# Designing a minibinder against a DUF3237 domain-containing protein

A loop proline sits at the centre of this site on a DUF3237 domain-containing protein, presenting its nonpolar ring between a glutamate on one side and an arginine on the other. The binder is a helical protein of 90 residues. All structures and binding effects here are computed, not measured, and may be mistaken.

Target sequence: MSETMSVQELVYDETVQLTEMTDFGIDLQSALSGTKAIPPEGVRVNVRFEGELTGPKLKGKIVGTDYLLVRGDGVAKLNVHGVITTDDGERIAFHADGVSIPQEGSPTSQVRENVTLHTAASKYSWVNRLQFWATGQADLSTRKVTLKGYSA

Starting binder: GDGDDEARKALYRALIEILREIFEAIMEEFPDDPDNPEDEEKFQRLLPQMEAAVDENDPESFMFLFGLAIRYIARVLRRARRRRRRRRRQ

Structure prediction before any mutation:
């Protein structure tokens, strides 16, 4: 059996809008811009979002919340739980963990996530046996996130 | 109200102008710093983003971008001053 690097298959393009943020004493923009110091415990923010997946393999709406922690080094540790409602009406549970890495002098951060999907819907049950990875960018000045999700 | 919005926009535009003047002063004080082209490029990308946030009446985005710009300028200044001190020490 020849050993080759497998080509990751693109599963979805995701575009979401951050809609509501709940902070616990220090707002996300202040922490990431550096106008407030990040304390030793980090900065917790719950970030609601909504948006779309446009395929090629998953198409629909996504809503959820990122239970985000900004670390002392400015990297945001991501913990996302959401629901994908496919265009044909099935629901897929969405979970992601990862990092959002700030770029000096830019409102854009680089996002890297592990993604796990779950559903009992037979048409989409193939997601239950795969691990997914997503990469993309978040921009807090526009409150938009764009991601590409791949299967392993 | 509307009068409060216009006063806030005028303030933010004044802050952008002050920030631009500060950055220009740093570039003039340290004209030979090797990072000036990159720093100029990054700063010049932030300016229209701040202006757009003002024009769109988005104070949260403005404050975020302004904070980034202030912190970035401070780092540019510290870096340039440190390099000049090293060159003057023989």
């Amino acid at each position: 059996m020849s050993e080759t690097m497998s080509v990751q298959e693109l599963v979805y393009d995701e575009t979401v809008q951050l809609t509501e943020m709940t902070d616990f004493g220090i707002d996300l923009q202040s922490a990431l811009s550096g106008t407030k110091a990040i304390p030793p415990e980090g900065v917790r923010v719950n970030v609601r979002f909504e948006g779309e997946l446009t395929g090629p393999k998953l198409k629909g709406k996504i809503v959820g919340t990122d239970y985000l922690l900004v670390r002392g080094d400015g990297v945001a540790k991501l913990n996302v739980h959401g629901v994908i409602t496919t265009d044909d009406g099935e629901r897929i549970a969405f979970h992601a963990d990862g990092v959002s890495i700030p770029q000096e002098g830019s409102p854009t951060s680089q996002v890297r996530e592990n993604v796990t999907l779950h559903t009992a819907a037979s048409k989409y049950s193939w997601v239950n046996r795969l691990q997914f990875w997503a990469t993309g960018q978040a921009d807090l000045s526009t409150r938009k996130v764009t991601l590409k999700g791949y299967s392993a | 109200g509307d009068g409060d919005d216009e006063a806030r926009k005028a303030l933010y535009r004044a802050l952008i102008e002050i920030l631009r003047e500060i950055f220009e002063a740093i570039m003039e004080e340290f004209p030979d710093d090797p990072d000036n082209p990159e720093d100029e490029e990054k700063f010049q990308r932030l300016l229209p983003q701040m202006e757009a946030a003002v024009d769109e009446n988005d104070p949260e985005s403005f404050m975020f971008l302004f904070g980034l710009a202030i912190r970035y300028i401070a780092r540019v200044l510290r870096r340039a001053r440190r390099r000049r001190r090293r060159r003057r020490r023989q």

The binder's third helix makes most of the starting interface. Its Phe64, Leu65 and Leu68 gather around the target's Pro107, Ser61 faces target Ser141 and Arg143, and Tyr72 and Arg75 reach target Glu104. Each mutant is built on the current lead, meaning the best design so far, and compared with it.

## 1. Asp58 to Gln, Tyr72 to Gln

Asp58, in a binder loop, forms a salt bridge with target Arg143, while Tyr72 lies against target Glu104 and Gly105. With glutamine at both positions, the mutant underperforms in silico.

No reliable bound structure emerges. Losing a charge pair at one end of the interface and an aromatic surface at the other could both contribute.

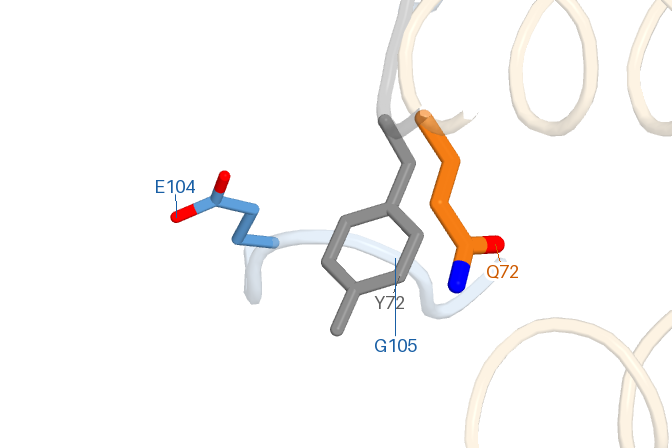
Tyr72 to Gln near target Glu104 and Gly105, with the old side chain gray, the new one orange and target residues blue. Each close-up shows one of several predicted models, with close polar atoms joined by dashes; the discussion ignores those that don't recur across predictions.

## 2. Asp58 to Ala, Phe64 to Met

The aspartate paired with target Arg143 changes again, now alongside Phe64, which nestles among target Gln29, Leu32, Ser33, Pro107, Leu140 and Ser141. Computed binding goes down.

The binder's placement is uncertain. Flexible methionine may fill this hollow less well than a flat ring, although the missing aspartate could also explain the drop.

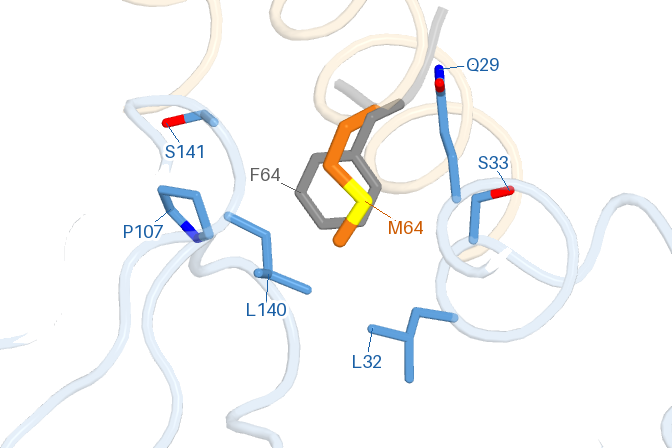
Phe64 to Met among target Gln29, Leu32, Ser33, Pro107, Leu140 and Ser141.

## 3. Glu60 to Leu, Gly67 to Ala, Leu68 to Val

All three sit in helix 3. Glu60 only grazes target Arg143, Gly67 brushes target Ser33 and Thr35, and Leu68 rests on target Ser33 and Pro107. The predicted effect is negative.

The new contacts cannot be read with confidence. Removing an acid near an arginine may hurt, as may adding a methyl group where the helix passes close to the target.

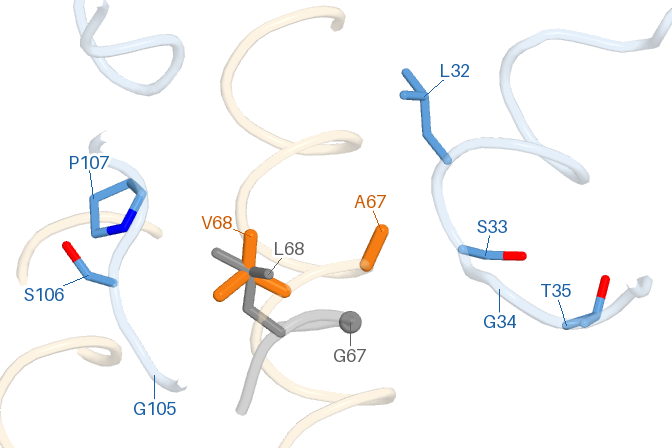
Leu68 to Val and Gly67 to Ala, with target Leu32 through Thr35 and Gly105 through Pro107.

## 4. Leu68 to Lys, Tyr72 to His

Leu68 covers target Ser33 and Pro107, and Tyr72, a helical turn away, covers target Glu104 and Gly105. This pair of mutations comes out behind in the prediction.

There is no dependable pose to inspect. Lysine is a plausible culprit, since tucking a charge against a proline ring strips away water without offering a partner.

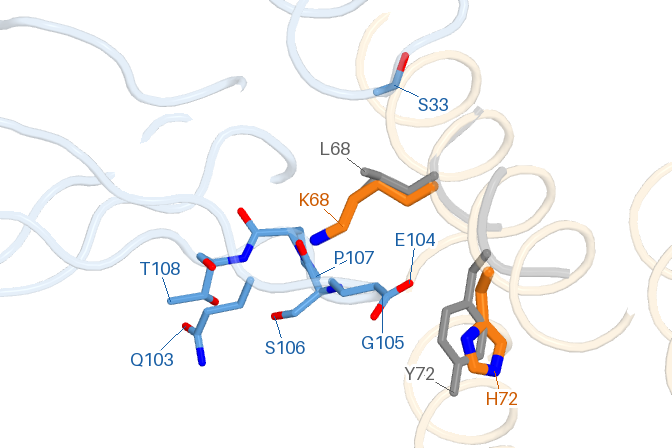
Leu68 to Lys and Tyr72 to His, overlaid on the current lead's pose near target Ser33 and Gln103 through Thr108.

## 5. Leu68 to Val, Arg75 to Lys

Leu68 touches target Ser33 and Pro107, while Arg75 leans on target Glu104 and forms a salt bridge with it. The mutant outperforms the starting design in silico and becomes the current lead.

Val68 now contacts target Gly105 and Ser106, and Lys75 preserves the packing and salt bridge. The shorter branched residue may sit more comfortably against this loop, but neither mutation is isolated. Valine also appears in mutant 3, suggesting that its companions there are the problem or that Lys75 matters here.

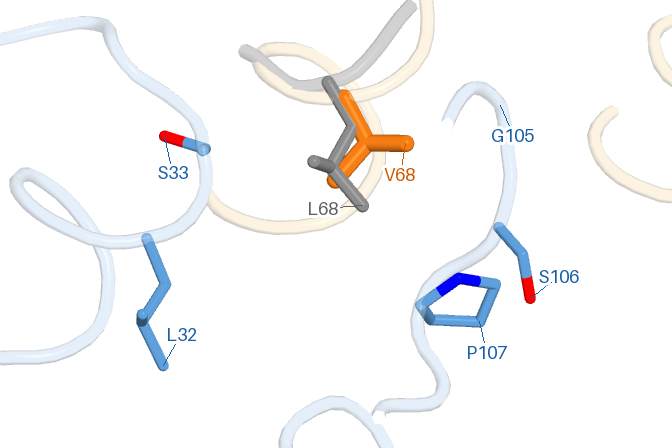
Leu68 to Val beside target Leu32, Ser33, Gly105, Ser106 and Pro107.

## 6. Phe64 to Tyr, Gly67 to Glu

Phe64 occupies the hollow between target Leu32, Pro107 and Leu140, and Gly67 skims target Ser33 and Thr35. Computed binding goes down sharply.

The complex is too uncertain to assign contacts. Tyrosine may push a hydroxyl into a snug, partly nonpolar space, and glutamate adds charge and bulk where there may be room for neither.

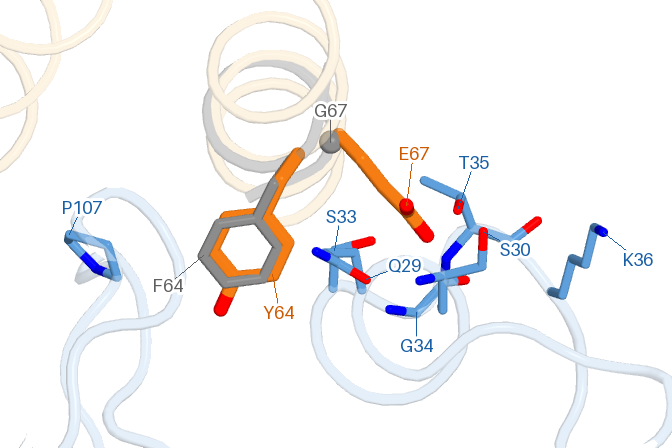
Phe64 to Tyr and Gly67 to Glu, superimposed on the current lead's pose near target Gln29, Ser33, Thr35 and Pro107.

## 7. Lys42 to His, Gln49 to Ala, Val68 to Ile

From helix 2, Lys42 hydrogen-bonds to the backbone of target Glu104 and Gln49 rests on target Pro107. Val68 meets target Gly105 and Ser106. The combination is predicted to weaken binding.

No clear docking arrangement results. Shortening both helix 2 side chains may withdraw support from the target loop, which would obscure whatever isoleucine does.

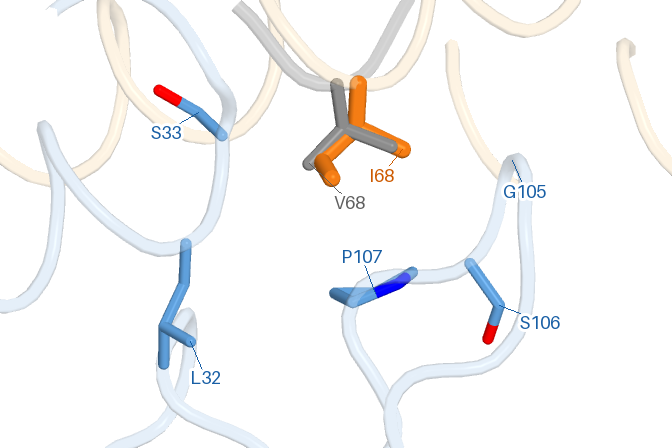
Val68 to Ile with target Leu32, Ser33 and Gly105 through Pro107.

## 8. Phe64 to Glu, Gly67 to Leu, Tyr72 to Leu

These positions run along helix 3, with Phe64 in the central hollow, Gly67 close to target Ser33 and Thr35, and Tyr72 on target Glu104 and Gly105. The predicted effect is strongly negative.

Without a trustworthy structure, the reason has to come from chemistry. Burying a carboxylate among leucines and a proline is probably costly, and Leu67 may add crowding.

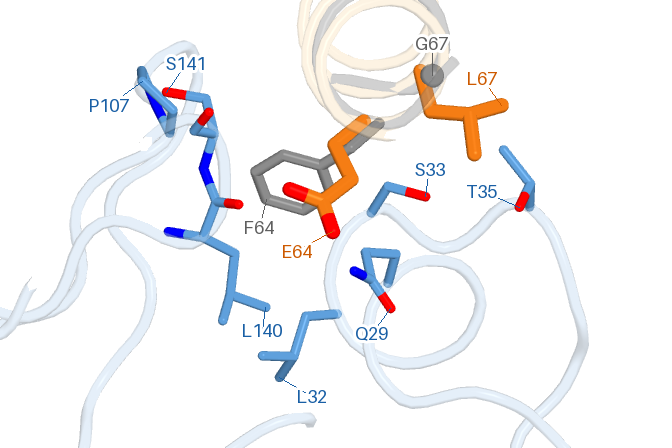
Phe64 to Glu and Gly67 to Leu, laid onto the current lead's pose near target Leu32, Ser33, Thr35, Pro107 and Leu140.

## 9. Leu46 to Val, Arg71 to Ala

Both residues lie against target glycines, Leu46 of helix 2 on Gly105 and Arg71 of helix 3 on Gly34. The mutant comes out far behind in the prediction.

Its binding mode is unresolved. Glycine has no side chain to meet a partner halfway, so the shorter replacements may fail to reach the target backbone.

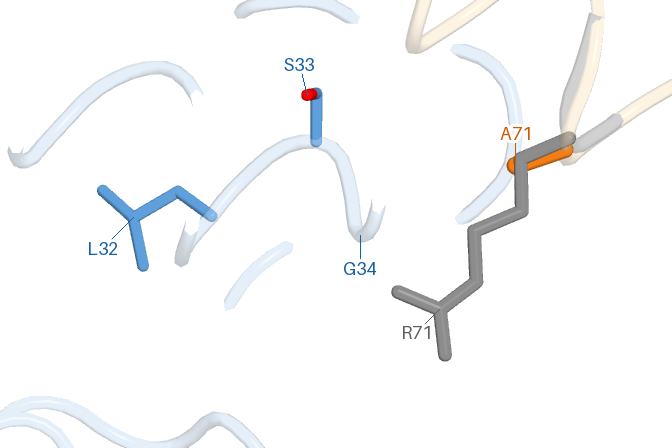
Arg71 to Ala, overlaid on the current lead's pose beside target Leu32, Ser33 and Gly34.

## 10. Glu60 to Leu, Arg71 to Tyr

In the current lead, Glu60 forms a salt bridge with target Arg143, and Arg71 touches target Gly34. This mutant underperforms by a wide margin in silico.

The prediction settles on no convincing complex. Leucine cannot maintain the charge pair, and a rigid tyrosine ring may follow the target surface less easily than arginine.

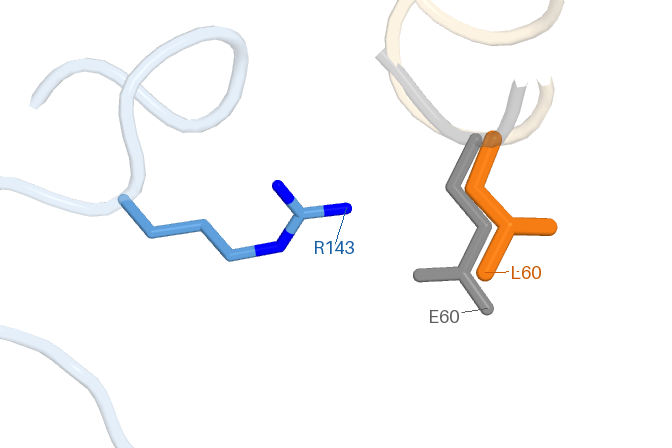
Glu60 to Leu, placed on the current lead's pose next to target Arg143.

## 11. Ser61 to Tyr, Arg79 to His

Ser61 sits against target Ser141, hydrogen-bonding to its backbone and to target Arg143. Arg79, farther along helix 3, has no lasting target contact. The mutations are predicted to weaken binding greatly.

No pose is reliable, but a large ring in such close quarters is the likelier cause, as it could hold the helix away from the target.

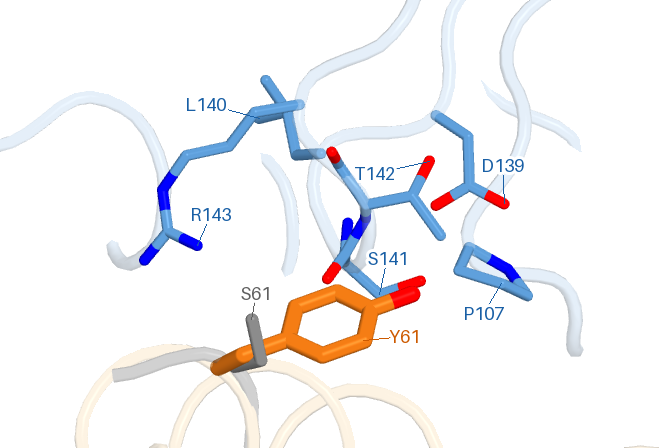
Ser61 to Tyr, superimposed on the current lead's pose with target Pro107 and Asp139 through Arg143.

## 12. Ser61 to Leu, Arg71 to His

This time Ser61, hydrogen-bonded to target Ser141 and Arg143, changes together with Arg71, which rests on target Gly34. Computed binding goes down.

Leu61 still touches Ser141 and His71 still touches Gly34, but the serine's hydrogen bonds are gone. Binder Asp58 and Glu60 also lose their salt bridges to Arg143, and binder Phe64 loses contact with Ser141. That pattern suggests that bulk at position 61 disturbs its neighbours.

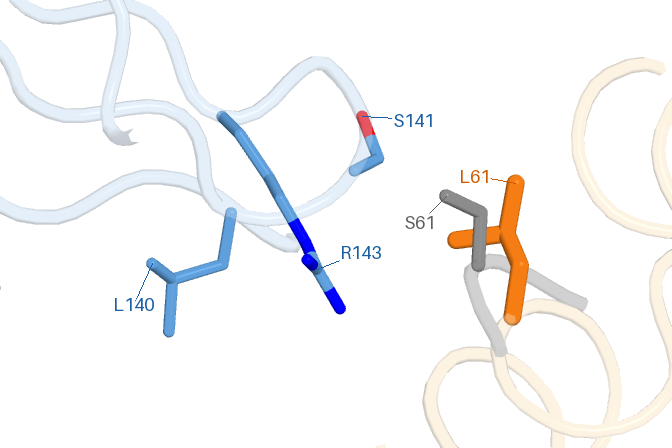
Ser61 to Leu facing target Leu140, Ser141 and Arg143.

## 13. Ser61 to Ala, Val68 to Ile

Ser61 makes hydrogen bonds to target Ser141 and Arg143, and Val68 lies on target Gly105 and Ser106. The predicted effect is positive, and both mutations pass into the current lead.

Ala61 stays against Ser141 without those hydrogen bonds, so small size seems to matter more than the hydroxyl. Ile68 retains valine's contacts and also reaches target Ser33. Either mutation could supply the gain.

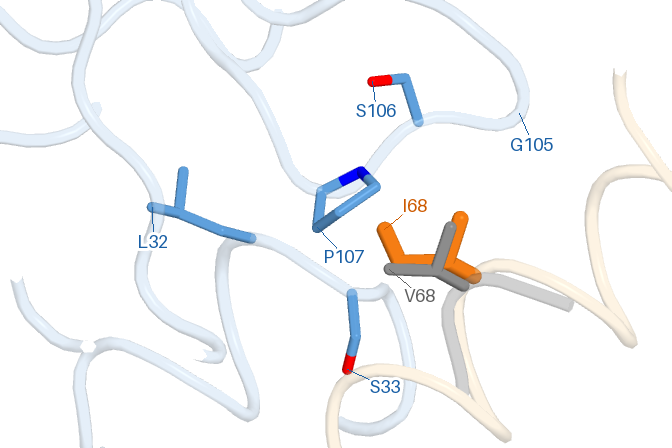
Val68 to Ile amid target Leu32, Ser33, Gly105, Ser106 and Pro107.

## 14. Ala7 to Glu, Ile68 to Val, Arg88 to Asn

Ile68 spans target Ser33, Gly105 and Ser106, whereas Ala7 in helix 1 and Arg88 at the end of helix 3 make no consistent contact. Computed binding is essentially unchanged, and the current lead stays.

Val68 gives up Ser33, and binder Lys42 loses its hydrogen bond to the backbone of target Glu104. Isoleucine's extra reach may therefore be worth little, unless the other mutations, still off the interface, compensate.

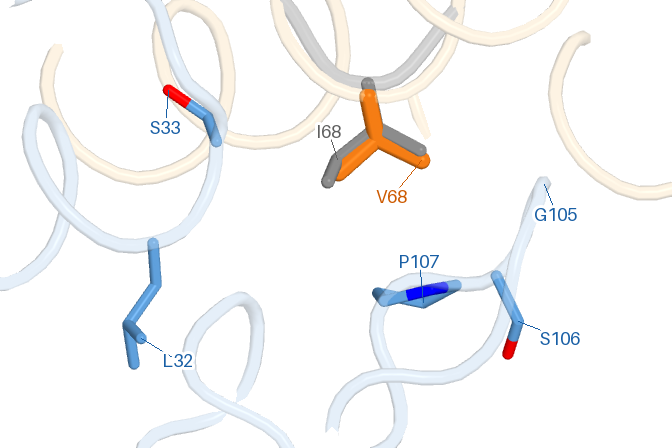
Ile68 to Val near target Leu32, Ser33 and Gly105 through Pro107.

## 15. Tyr12 to Phe, Tyr72 to His, Ala74 to Gly

Tyr72 covers target Glu104 and Gly105, while neither Tyr12 in helix 1 nor Ala74 in helix 3 steadily engages the target. The mutant comes out ahead in the prediction, and all three mutations carry forward.

His72 keeps the packing and adds a hydrogen bond to Glu104, whose salt bridge switches from binder Lys75 to Lys42. Binder Arg71 gains contact with target Ser33 and a hydrogen bond to the backbone of target Leu32. A compact polar ring plausibly suits this acidic edge, though Phe12 and Gly74 could help indirectly. Histidine's presence here also points toward Lys68 as the liability in mutant 4.

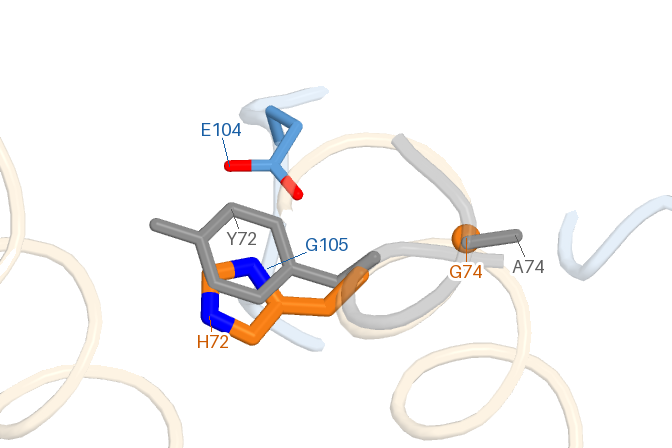
Tyr72 to His and Ala74 to Gly, with target Glu104 and Gly105.

## 16. Lys42 to Gln, Arg71 to Ser, Lys75 to Ser

Lys42 holds target Glu104 through a salt bridge and a backbone hydrogen bond, and Lys75 leans on the same residue. Arg71 bonds to the backbone of target Leu32 and lies along Ser33 and Gly34. The mutant underperforms in silico.

Gln42 keeps the hydrogen bond but not the salt bridge, Ser71 makes only a hydrogen bond to the Ser33 backbone, and Ser75 still touches Glu104. Binder Gln49 also leaves target Pro107. Reduced positive charge and shorter reach probably both play a part.

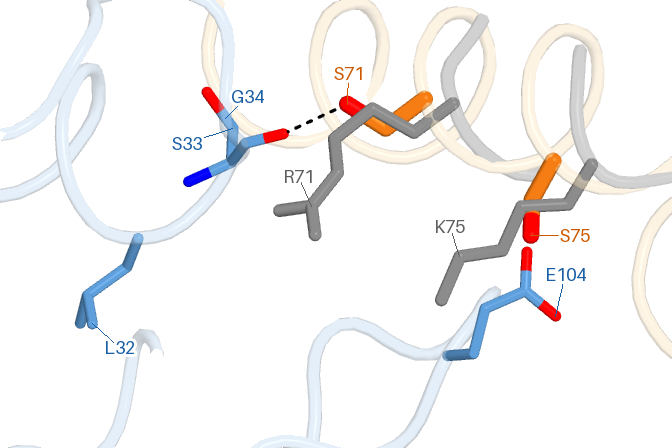
Arg71 to Ser and Lys75 to Ser, with target Leu32, Ser33, Gly34 and Glu104.

## 17. Ile22 to Ala, Ile68 to Val

Ile22 in helix 1 has no persistent target contact, and Ile68 touches target Ser33, Gly105 and Ser106. Together the mutations are predicted to weaken binding.

Val68 again loses Ser33, and binder Gln49 loses target Pro107. Because valine is tolerated in mutant 14, Ala22 may be loosening the binder's own fold, though the contacts cannot establish that.

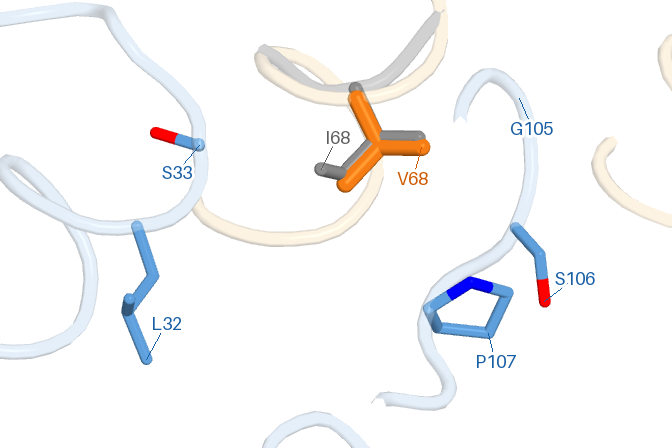
Ile68 to Val alongside target Leu32, Ser33, Gly105, Ser106 and Pro107.

## What this target wants from a binder

The best design overall is mutant 15, which comes out far ahead of the start in the prediction and has a confidently modelled interface. It carries Tyr12 to Phe, Ser61 to Ala, Leu68 to Ile, Tyr72 to His, Ala74 to Gly and Arg75 to Lys.

Final binder: GDGDDEARKALFRALIEILREIFEAIMEEFPDDPDNPEDEEKFQRLLPQMEAAVDENDPEAFMFLFGIAIRHIGKVLRRARRRRRRRRRQ

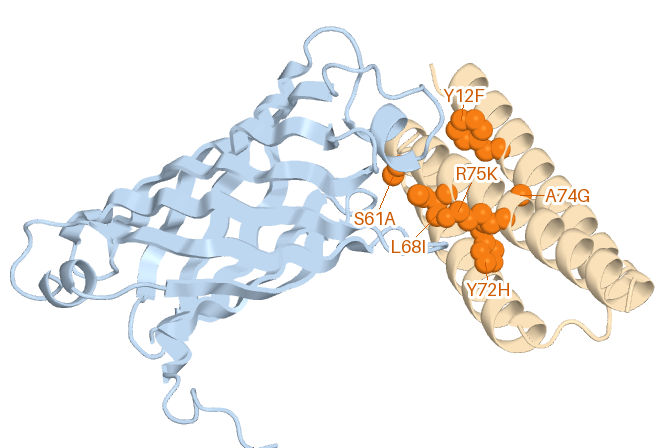
The whole final complex, with the target pale blue, the binder pale orange and side chains that differ from the start as orange spheres.

Every mutant combines several changes, so preferences at single positions are inferences. The predictions favor a nonpolar centre, with Phe64 in the hollow formed around target Leu32, Pro107 and Leu140, Leu65 beside it, and isoleucine or valine at 68 against target Gly105 and Ser106. They also favor small residues where the helix runs close to the target: alanine or serine at 61 and glycine at 67.

Around that centre, the favored side chains complement the target's charges. Binder Asp58 and Glu60 pair with target Arg143, while Lys42, His72 and Lys75 surround target Glu104. The long Arg71 follows the target from Leu32 to Gly34, and Gln49 supports target Pro107. The predictions argue against charge at 64 or 68, bulk at 61 or 67, and replacing Phe64, Arg71 or the charged partners at either edge.